# Nanobody replacements against a Pleosporales IgE-binding protein

The target was an IgE-binding protein from Pleosporales, possibly just one domain of it: MPTPSFTAHHHAASTAFRATQPPNPSIKLNVYILTSTLAIIPKPQTSSKMKTSVAFSALFANAMAQGYFGVMSARSASPVHLLPLEANGGHFFLSGENSAHCPSELGEEVCAAYPGNGTVLAGGEGTLSLGVVVPGGQQIYVAPDGALSYTQPHSVYKPEGSVVEGWSRTEGEALGQLSFSDGLVACPTVEGKPWQVYGQLPGLELSPDCLGFSAITVNTTGAVAWEY

The starting nanobody, numbered sequentially along its chain, was: QVQLQESGGGLVQAGGSLRLSCAASGNISSIKTSGWYRQAPGKERELVAGIFSNGATEYADSVKGRFTISRDNAKNTVYLQMNSLKPEDTAVYYCAVSTRYLGLSEEYFDYWGQGTQVTVSS

The predicted pose of the binder on its target:
Amino acid sequence: MPTPSFTAHHHAASTAFRATQPPNPSIKLNVYILTSTLAIIPKPQTSSKMKTSVAFSALFANAMAQGYFGVMSARSASPVHLLPLEANGGHFFLSGENSAHCPSELGEEVCAAYPGNGTVLAGGEGTLSLGVVVPGGQQIYVAPDGALSYTQPHSVYKPEGSVVEGWSRTEGEALGQLSFSDGLVACPTVEGKPWQVYGQLPGLELSPDCLGFSAITVNTTGAVAWEY
Amino acid sequence: QVQLQESGGGLVQAGGSLRLSCAASGNISSIKTSGWYRQAPGKERELVAGIFSNGATEYADSVKGRFTISRDNAKNTVYLQMNSLKPEDTAVYYCAVSTRYLGLSEEYFDYWGQGTQVTVSS
Repeated sequence: MPTPSFTAHHHAASTAFRATQPPNPSIKLNVYILTSTLAIIPKPQTSSKMKTSVAFSALFANAMAQGYFGVMSARSASPVHLLPLEANGGHFFLSGENSAHCPSELGEEVCAAYPGNGTVLAGGEGTLSLGVVVPGGQQIYVAPDGALSYTQPHSVYKPEGSVVEGWSRTEGEALGQLSFSDGLVACPTVEGKPWQVYGQLPGLELSPDCLGFSAITVNTTGAVAWEY
Repeated sequence: QVQLQESGGGLVQAGGSLRLSCAASGNISSIKTSGWYRQAPGKERELVAGIFSNGATEYADSVKGRFTISRDNAKNTVYLQMNSLKPEDTAVYYCAVSTRYLGLSEEYFDYWGQGTQVTVSS
């Protein structure tokens, strides 16, 4: 009997059932951290050994300070140059509307802080997510057909074989770059409509009409939508 | 509502310089992105330069190294410094602003100035 082969290293982690199970509310706090603070390791001499403490704090601060950013396409002399990446209807497009939504039951004051005037992302160190404030967040993935996609609010569902890893982000002074393993392309849809974004996957053939682009990042101060 | 007032256009010899200004008034706190576009006779309007709320800038290839966009937040004014001007820079220049924080596509700009003529003579 041949073993069912997932073949990709990160595929082994994604055999979750498709049923929407409630998340386990066992995230009461990392009690481990509280216990560790009880067993206080004597602070290393604070004199000249800043390297270890600073590196640890810097790494932790960098992870906490990983901010929000928007993405703009770059491909000179093409229809997909300098267009914003927008989350719409579970997929991503260059230009067009986004599906930002703030539930009215939160009230006008809360929703005024989330006007949905763009699509904001977070992460880019291995994984990628939308920059949102809806509980549970919204994770970005590349579907098996290559479509750049994101989870619905309150759901972890992704089609079997979706790729969540392979993202990297570099920062410049004012602009950065977001990369996916084998690259990003935009594919035409209907004339006059925004082009749809795909991630390239090994062995997947996308239309020859698709154009590769560089994803330029522009830092933002926070989420601008409750959810997408 | 945002109002934009442009100034600084005119006639200049090739190789010369001009500085365009775009002063914004009204609901200026809503402005996230500003840009300059131009339209030469018989051509479509094209992006010249843009500046985002975080200060990042982008330029059309035809003007890189010669033009500089900048912003003075105290005066609510966006500038376009145009150096080493060429006859092909002759156009009507438009200032535009958007309440969206990203994207330089024309459709995202909510408010436009009236345009100012720049003529570069050889």

Every structure and every change in binding described here was predicted by computer, and none was measured.

## T57I, L104R, E107P and Y108F

The first mutant combined T57I in CDR2 with L104R, E107P and Y108F in CDR3, and computed binding went down sharply. No reliable placement on the target emerged, so we could only ask what had been disturbed.

The nanobody's Leu104 had rested against target Met72 and Leu82, a greasy spot for a charged arginine. Its Tyr108 had lain against target Pro84 and Ser95 and hydrogen-bonded to the Gly96 backbone, which a phenylalanine side chain cannot do. Thr57 and Glu107 had only grazed the target. With four replacements at once, none could be singled out.

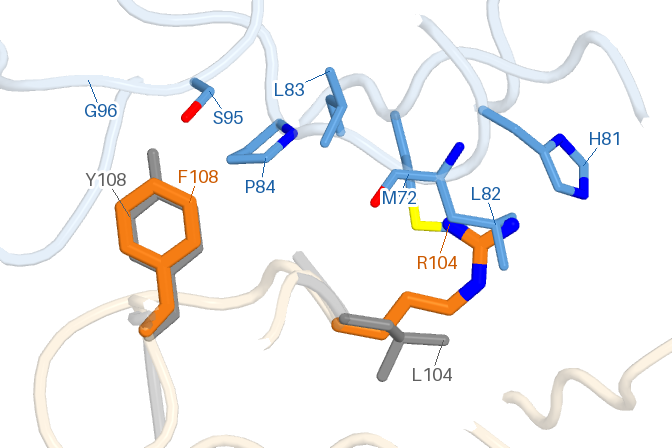
Y108F and L104R are overlaid on the earlier pose near target Met72, Leu82, Pro84, Ser95 and Gly96, with old side chains gray, new ones orange and target residues blue. Here and below, any dashes link polar atoms that lie close in one sampled model; some don't hold up in repeat predictions, and the text doesn't count them.

## S105Y

With S105Y alone, computed binding went down. This CDR3 serine had brushed target Leu82 and Leu83. The tyrosine leaned on Leu83 only, and the nanobody moved on the target. Perhaps the ring was too bulky to let the loop lie close. The starting design remained the current lead.

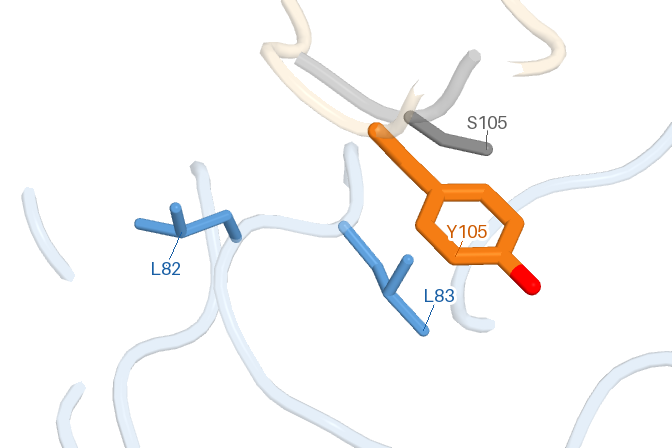
S105Y is shown beside target Leu82 and Leu83.

## L102P

Next came L102P, also in CDR3, which left computed binding essentially unchanged. Proline covered the same target residues as leucine had, Gly70, Val71 and Val218, so one nonpolar side chain seemed to stand in for another here. The nanobody's Ser105 also gained a backbone hydrogen bond with target Leu82, without any net benefit. The replacement was not kept.

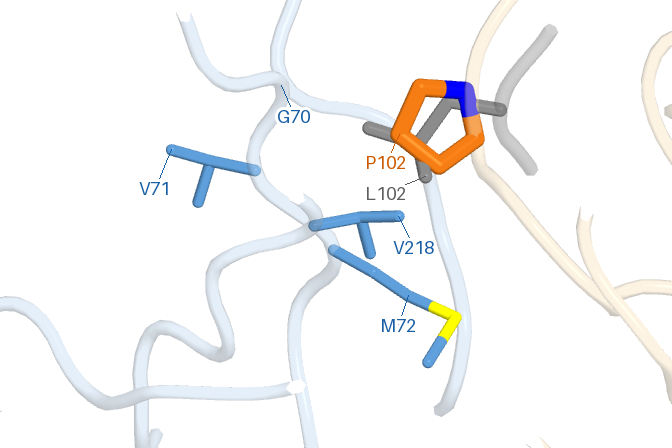
L102P is shown with target Gly70, Val71, Met72 and Val218.

## N54F, Y101W, L102A and Y108R

Putting N54F, Y101W, L102A and Y108R together sent computed binding far down, and no credible complex was predicted.

All four sites had touched the target. In CDR2, Asn54 had hydrogen-bonded to the backbone of target Ala174, and phenylalanine had no polar group to offer. Tryptophan enlarged a residue lying against target Asn117, Thr220 and Val224. Alanine offered less surface to target Val71 and Val218, and arginine brought a charge beside target Pro84. Any of these might have contributed.

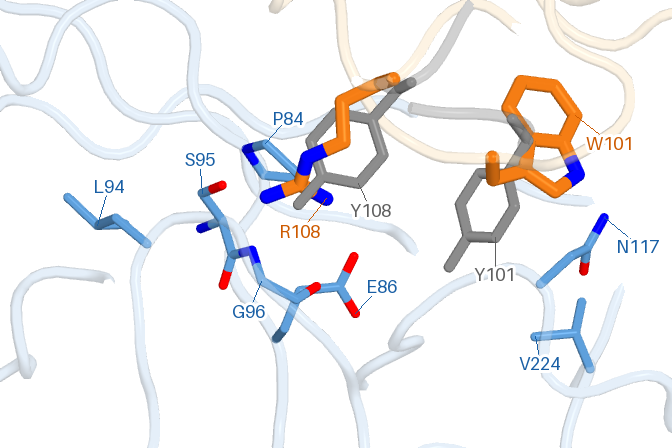
Y101W and Y108R are superimposed on the earlier pose, with target Pro84, Glu86, Ser95, Gly96, Asn117 and Val224.

## N54H, T99S, E107L and Y108Q

For N54H, T99S, E107L and Y108Q, the result was a steep drop in computed binding. The nanobody settled in a different position. Its Ser99 preserved the threonine's backbone hydrogen bond to target Asn117, but His54 gave up the bond to target Ala174 and merely skimmed Val218, Asn219 and Thr220. Leu107 found no lasting partner, and Gln108 hardly reached target Pro84.

Notice that unchanged residues suffered too. The nanobody's Phe52 left target Val218, and its Ala56 left Ala174 and Leu175. That loosening of CDR2 may explain the drop, though it could not be traced to one replacement.

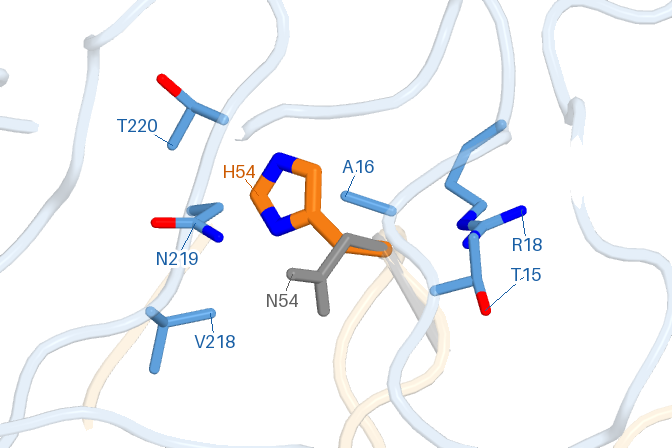
N54H is shown near target Val218, Asn219 and Thr220, with the old binder overlaid on the new pose.

## G103I

The single replacement G103I brought computed binding down a long way, leaving no dependable model of the complex. This CDR3 glycine had sat in light contact with target Met72, Leu82 and Pro84. Those nonpolar neighbors might seem to invite isoleucine. But glycine fits tight spaces and allows backbone angles that branched residues resist, and the loop probably needed one or both of those properties.

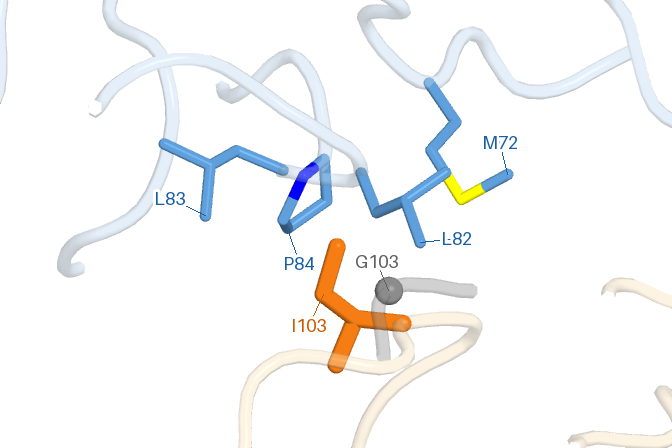
G103I is placed on the earlier pose among target Met72, Leu82, Leu83 and Pro84.

## Y108V

When Y108V was tried by itself, computed binding went up. Valine kept the tyrosine's contact with target Pro84 while giving up Ser95 and the hydrogen bond to Gly96. The nanobody repositioned, and its Ser105 formed a backbone hydrogen bond with target Leu82.

So why would a smaller residue help? That new bond was unlikely to be the whole answer, since it had also appeared with L102P. A compact nonpolar side chain may simply have let CDR3 sit more comfortably. This mutant became the current lead.

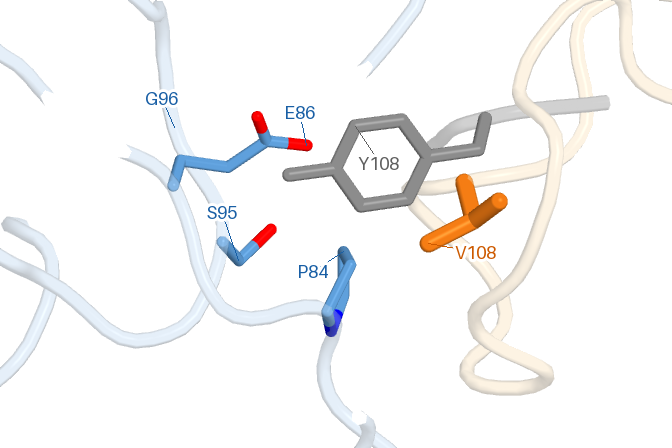
Y108V is shown with target Pro84, Glu86, Ser95 and Gly96.

## L102D

On that background, L102D lowered computed binding. Leucine had been touching target Gly70, Val71 and Met72. Aspartate touched Gly70, Val71 and Val218, and added a hydrogen bond to the Val71 backbone. Nearby, the nanobody's Leu104 gained target Met72, and its Tyr101 traded Asn117 for Thr220.

The contacts alone looked respectable. The likely cost was stripping water from a charged group in a largely nonpolar patch, which a hydrogen bond need not repay. Leucine stayed.

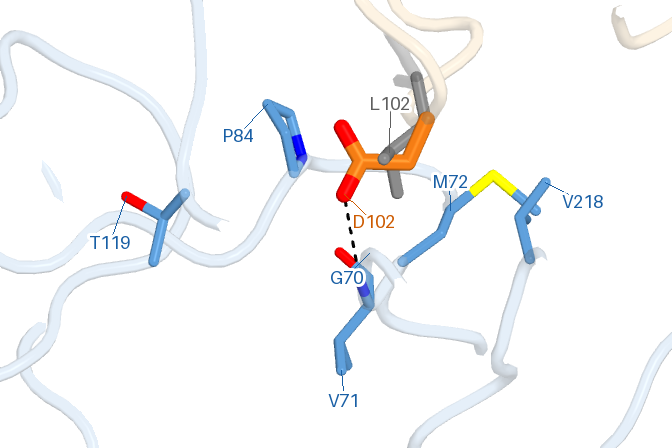
L102D is shown among target Gly70, Val71, Met72 and Val218.

## A56V, Y59R, Y101H and L104E

Computed binding fell heavily with A56V, Y59R, Y101H and L104E, and the mutant could not be placed with any certainty. The nanobody's Ala56 had fitted against target Ala174 and Leu175, while its Tyr59 had no consistent contact. Its Tyr101 had lain against target Asn117 and Val224, and its Leu104 against Leu82.

As in the first mutant, position 104 had received a charge beside a target leucine. That made it a reasonable suspect, but neither mutant tested it alone.

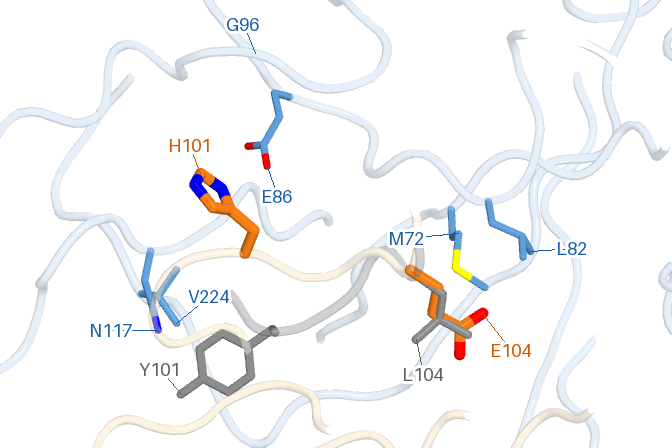
Y101H and L104E are overlaid on the earlier pose near target Met72, Leu82, Asn117 and Val224.

## N54Y, T57R, E58D and R100D

The combination of N54Y, T57R, E58D and R100D took computed binding down drastically, with no trustworthy binding arrangement. In the current lead, Asn54 had hydrogen-bonded to the backbone of target Asn219, while Thr57 and Glu58 had just brushed target Leu175.

The nanobody's Arg100, in CDR3, had formed a salt bridge with target Glu86 and a hydrogen bond to the Gly96 backbone. Aspartate would be expected to repel that glutamate, although the other replacements could also have mattered.

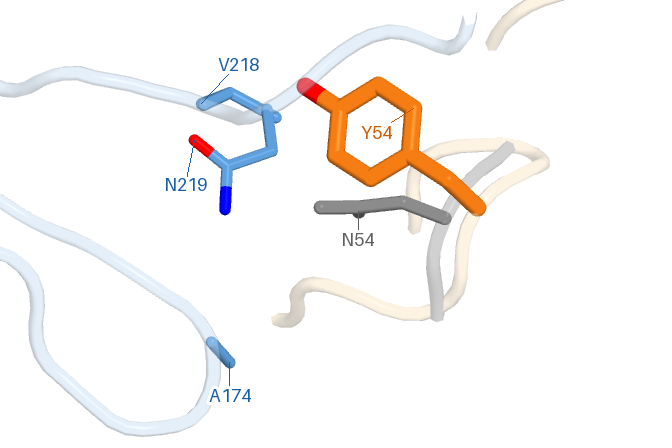
N54Y is superimposed on the earlier pose beside target Ala174, Val218 and Asn219.

## S105A

S105A raised computed binding. Alanine retained the backbone hydrogen bond with target Leu82 and now nestled against both Leu82 and Leu83. Removing the hydroxyl plausibly suited those leucines, without the bulk that tyrosine had brought.

The nanobody also adjusted its position. Its Arg100 came against target Pro84, and its Tyr101 reached Gly118 and hydrogen-bonded to the Thr119 backbone. The current lead now carried Y108V and S105A.

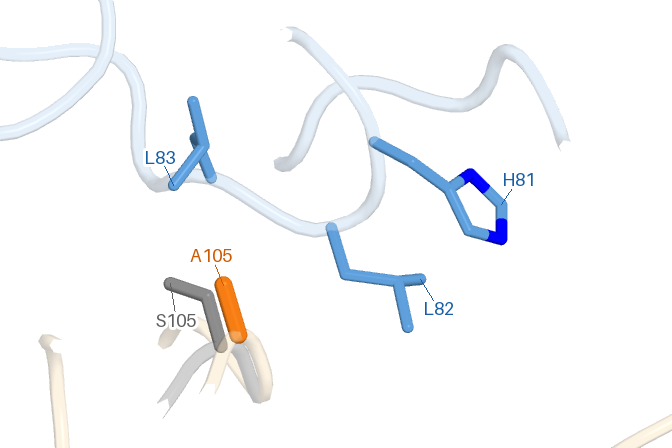
S105A is shown next to target His81, Leu82 and Leu83.

## L102P with Ala105 and Val108

L102P was then repeated on the current lead, and computed binding went down markedly. Proline kept leucine's contacts with target Gly70, Val71, Met72 and Val218, and even added Pro84. But the binding position changed. The nanobody's Arg100 lost target Pro84, and its Tyr101 lost both Val120 and the hydrogen bond to Thr119.

Remember that this replacement had been neutral in the starting design. Proline restricts the backbone, and here it may have pulled its neighbors out of their newer arrangement. It was set aside.

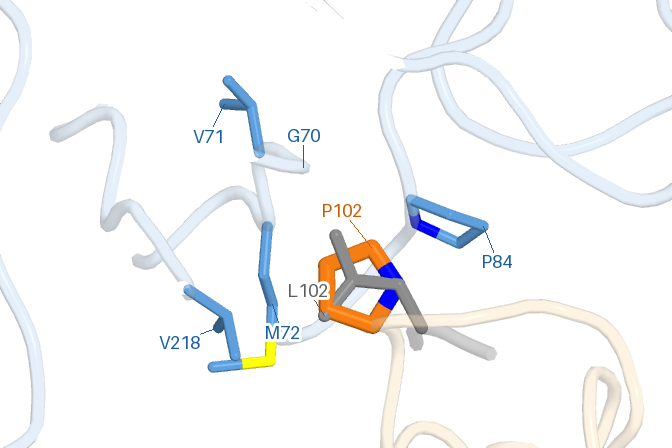
L102P is shown against target Gly70, Val71, Met72, Pro84 and Val218.

## E58L, Y101L, L102P and E107R

With E58L, Y101L, L102P and E107R together, computed binding went up. As the nanobody resettled, its Leu58 pressed against target Leu175, which glutamate had only grazed, and its Phe52 joined that contact. Its Leu101 gave up the tyrosine's broad footprint, including target Gly118, Thr119 and Val120, for a backbone hydrogen bond with Asn117 and contact with Val224.

The nanobody's Pro102 covered the same patch as leucine. Its Arg107 stayed against target Leu83 without the glutamate's hydrogen bond to Ser95, and its Arg100 left target Pro84.

Proline may have fitted better beside Leu101, or the other replacements may have outweighed its cost. The gain belonged to the set, and all four entered the current lead.

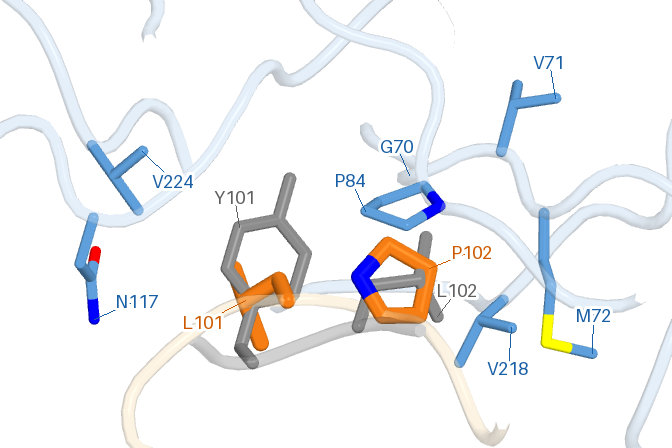
Y101L and L102P are shown with target Gly70, Val71, Met72, Asn117, Val218 and Val224.

## R107K

R107K made no real difference to computed binding. Lysine lay against target Leu83 just as arginine had, despite some movement of the nanobody. Both offer a long hydrocarbon stem with a positive tip, so arginine's particular head group seemed unnecessary. The current lead kept Arg107.

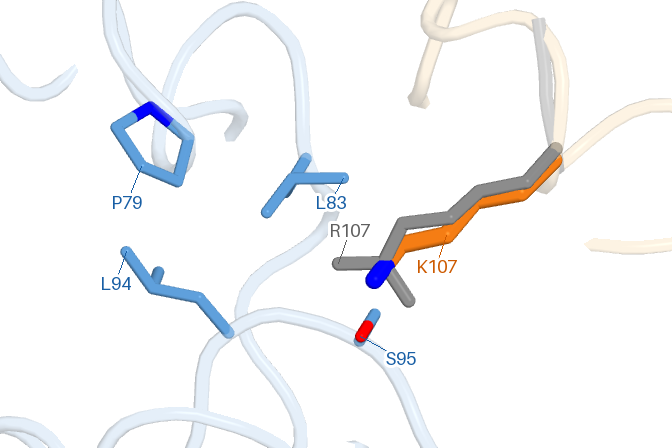
R107K is shown near target Pro79, Leu83, Leu94 and Ser95.

## A105L

After A105L, computed binding went far down. Alanine had touched target Leu82 and shared a backbone hydrogen bond with it. Leucine lost both interactions and met Leu83 instead, as the nanobody was displaced. This echoed the tyrosine mutant and suggested that a large side chain here held the two backbones apart. Alanine stayed.

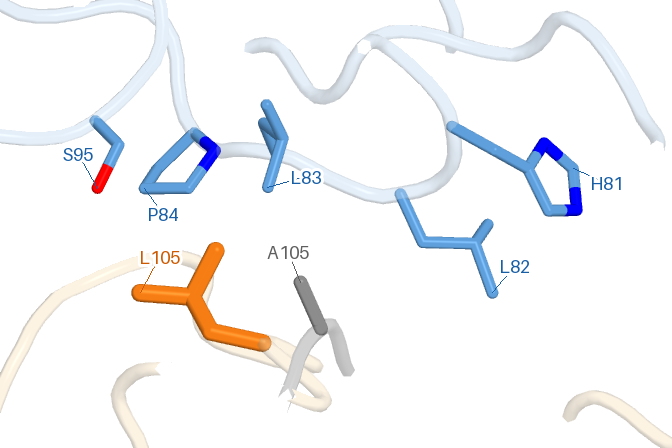
A105L is shown beside target His81, Leu82, Leu83 and Pro84.

## The design with E58L, Y101L, L102P, S105A, E107R and Y108V

The best design carried these six replacements. Its computed binding was far above that of the starting nanobody, and its interface was predicted with confidence.

Its sequence was: QVQLQESGGGLVQAGGSLRLSCAASGNISSIKTSGWYRQAPGKERELVAGIFSNGATLYADSVKGRFTISRDNAKNTVYLQMNSLKPEDTAVYYCAVSTRLPGLAERVFDYWGQGTQVTVSS

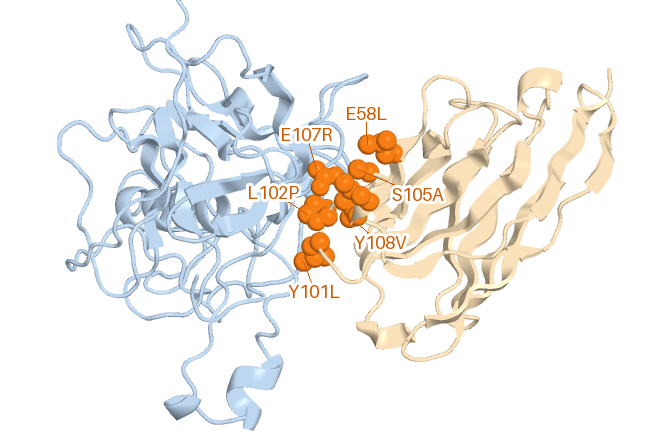
The whole final complex shows the target in pale blue and the nanobody in pale orange, with side chains that differ from the start as orange spheres.

So what did this target want? The predictions favored nonpolar contact from both loops, supported by backbone hydrogen bonds. In CDR2, Phe52, Ala56 and Leu58 gathered around target Leu175, with Phe52 also reaching Met72 and Val218. The polar Asn54 bonded to the backbone of target Asn219.

In CDR3, Leu101 bonded to target Asn117 and touched Val224, while Pro102 covered target Gly70, Val71, Met72 and Val218. Position 102 favored a nonpolar residue, with proline's value depending on the rest of the design. Leu104 met target Met72 and Leu82, and both it and Ala105 paired with the Leu82 backbone. Beside target Leu83, arginine or lysine served equally at 107, and valine was preferred to tyrosine at 108.

The clearest things to avoid, by these predictions, were aspartate at 102, isoleucine in place of Gly103 and bulk at 105. Charges at 104, larger rings at 54 and reversing the charge at 100 also looked risky, but were tested only alongside other replacements.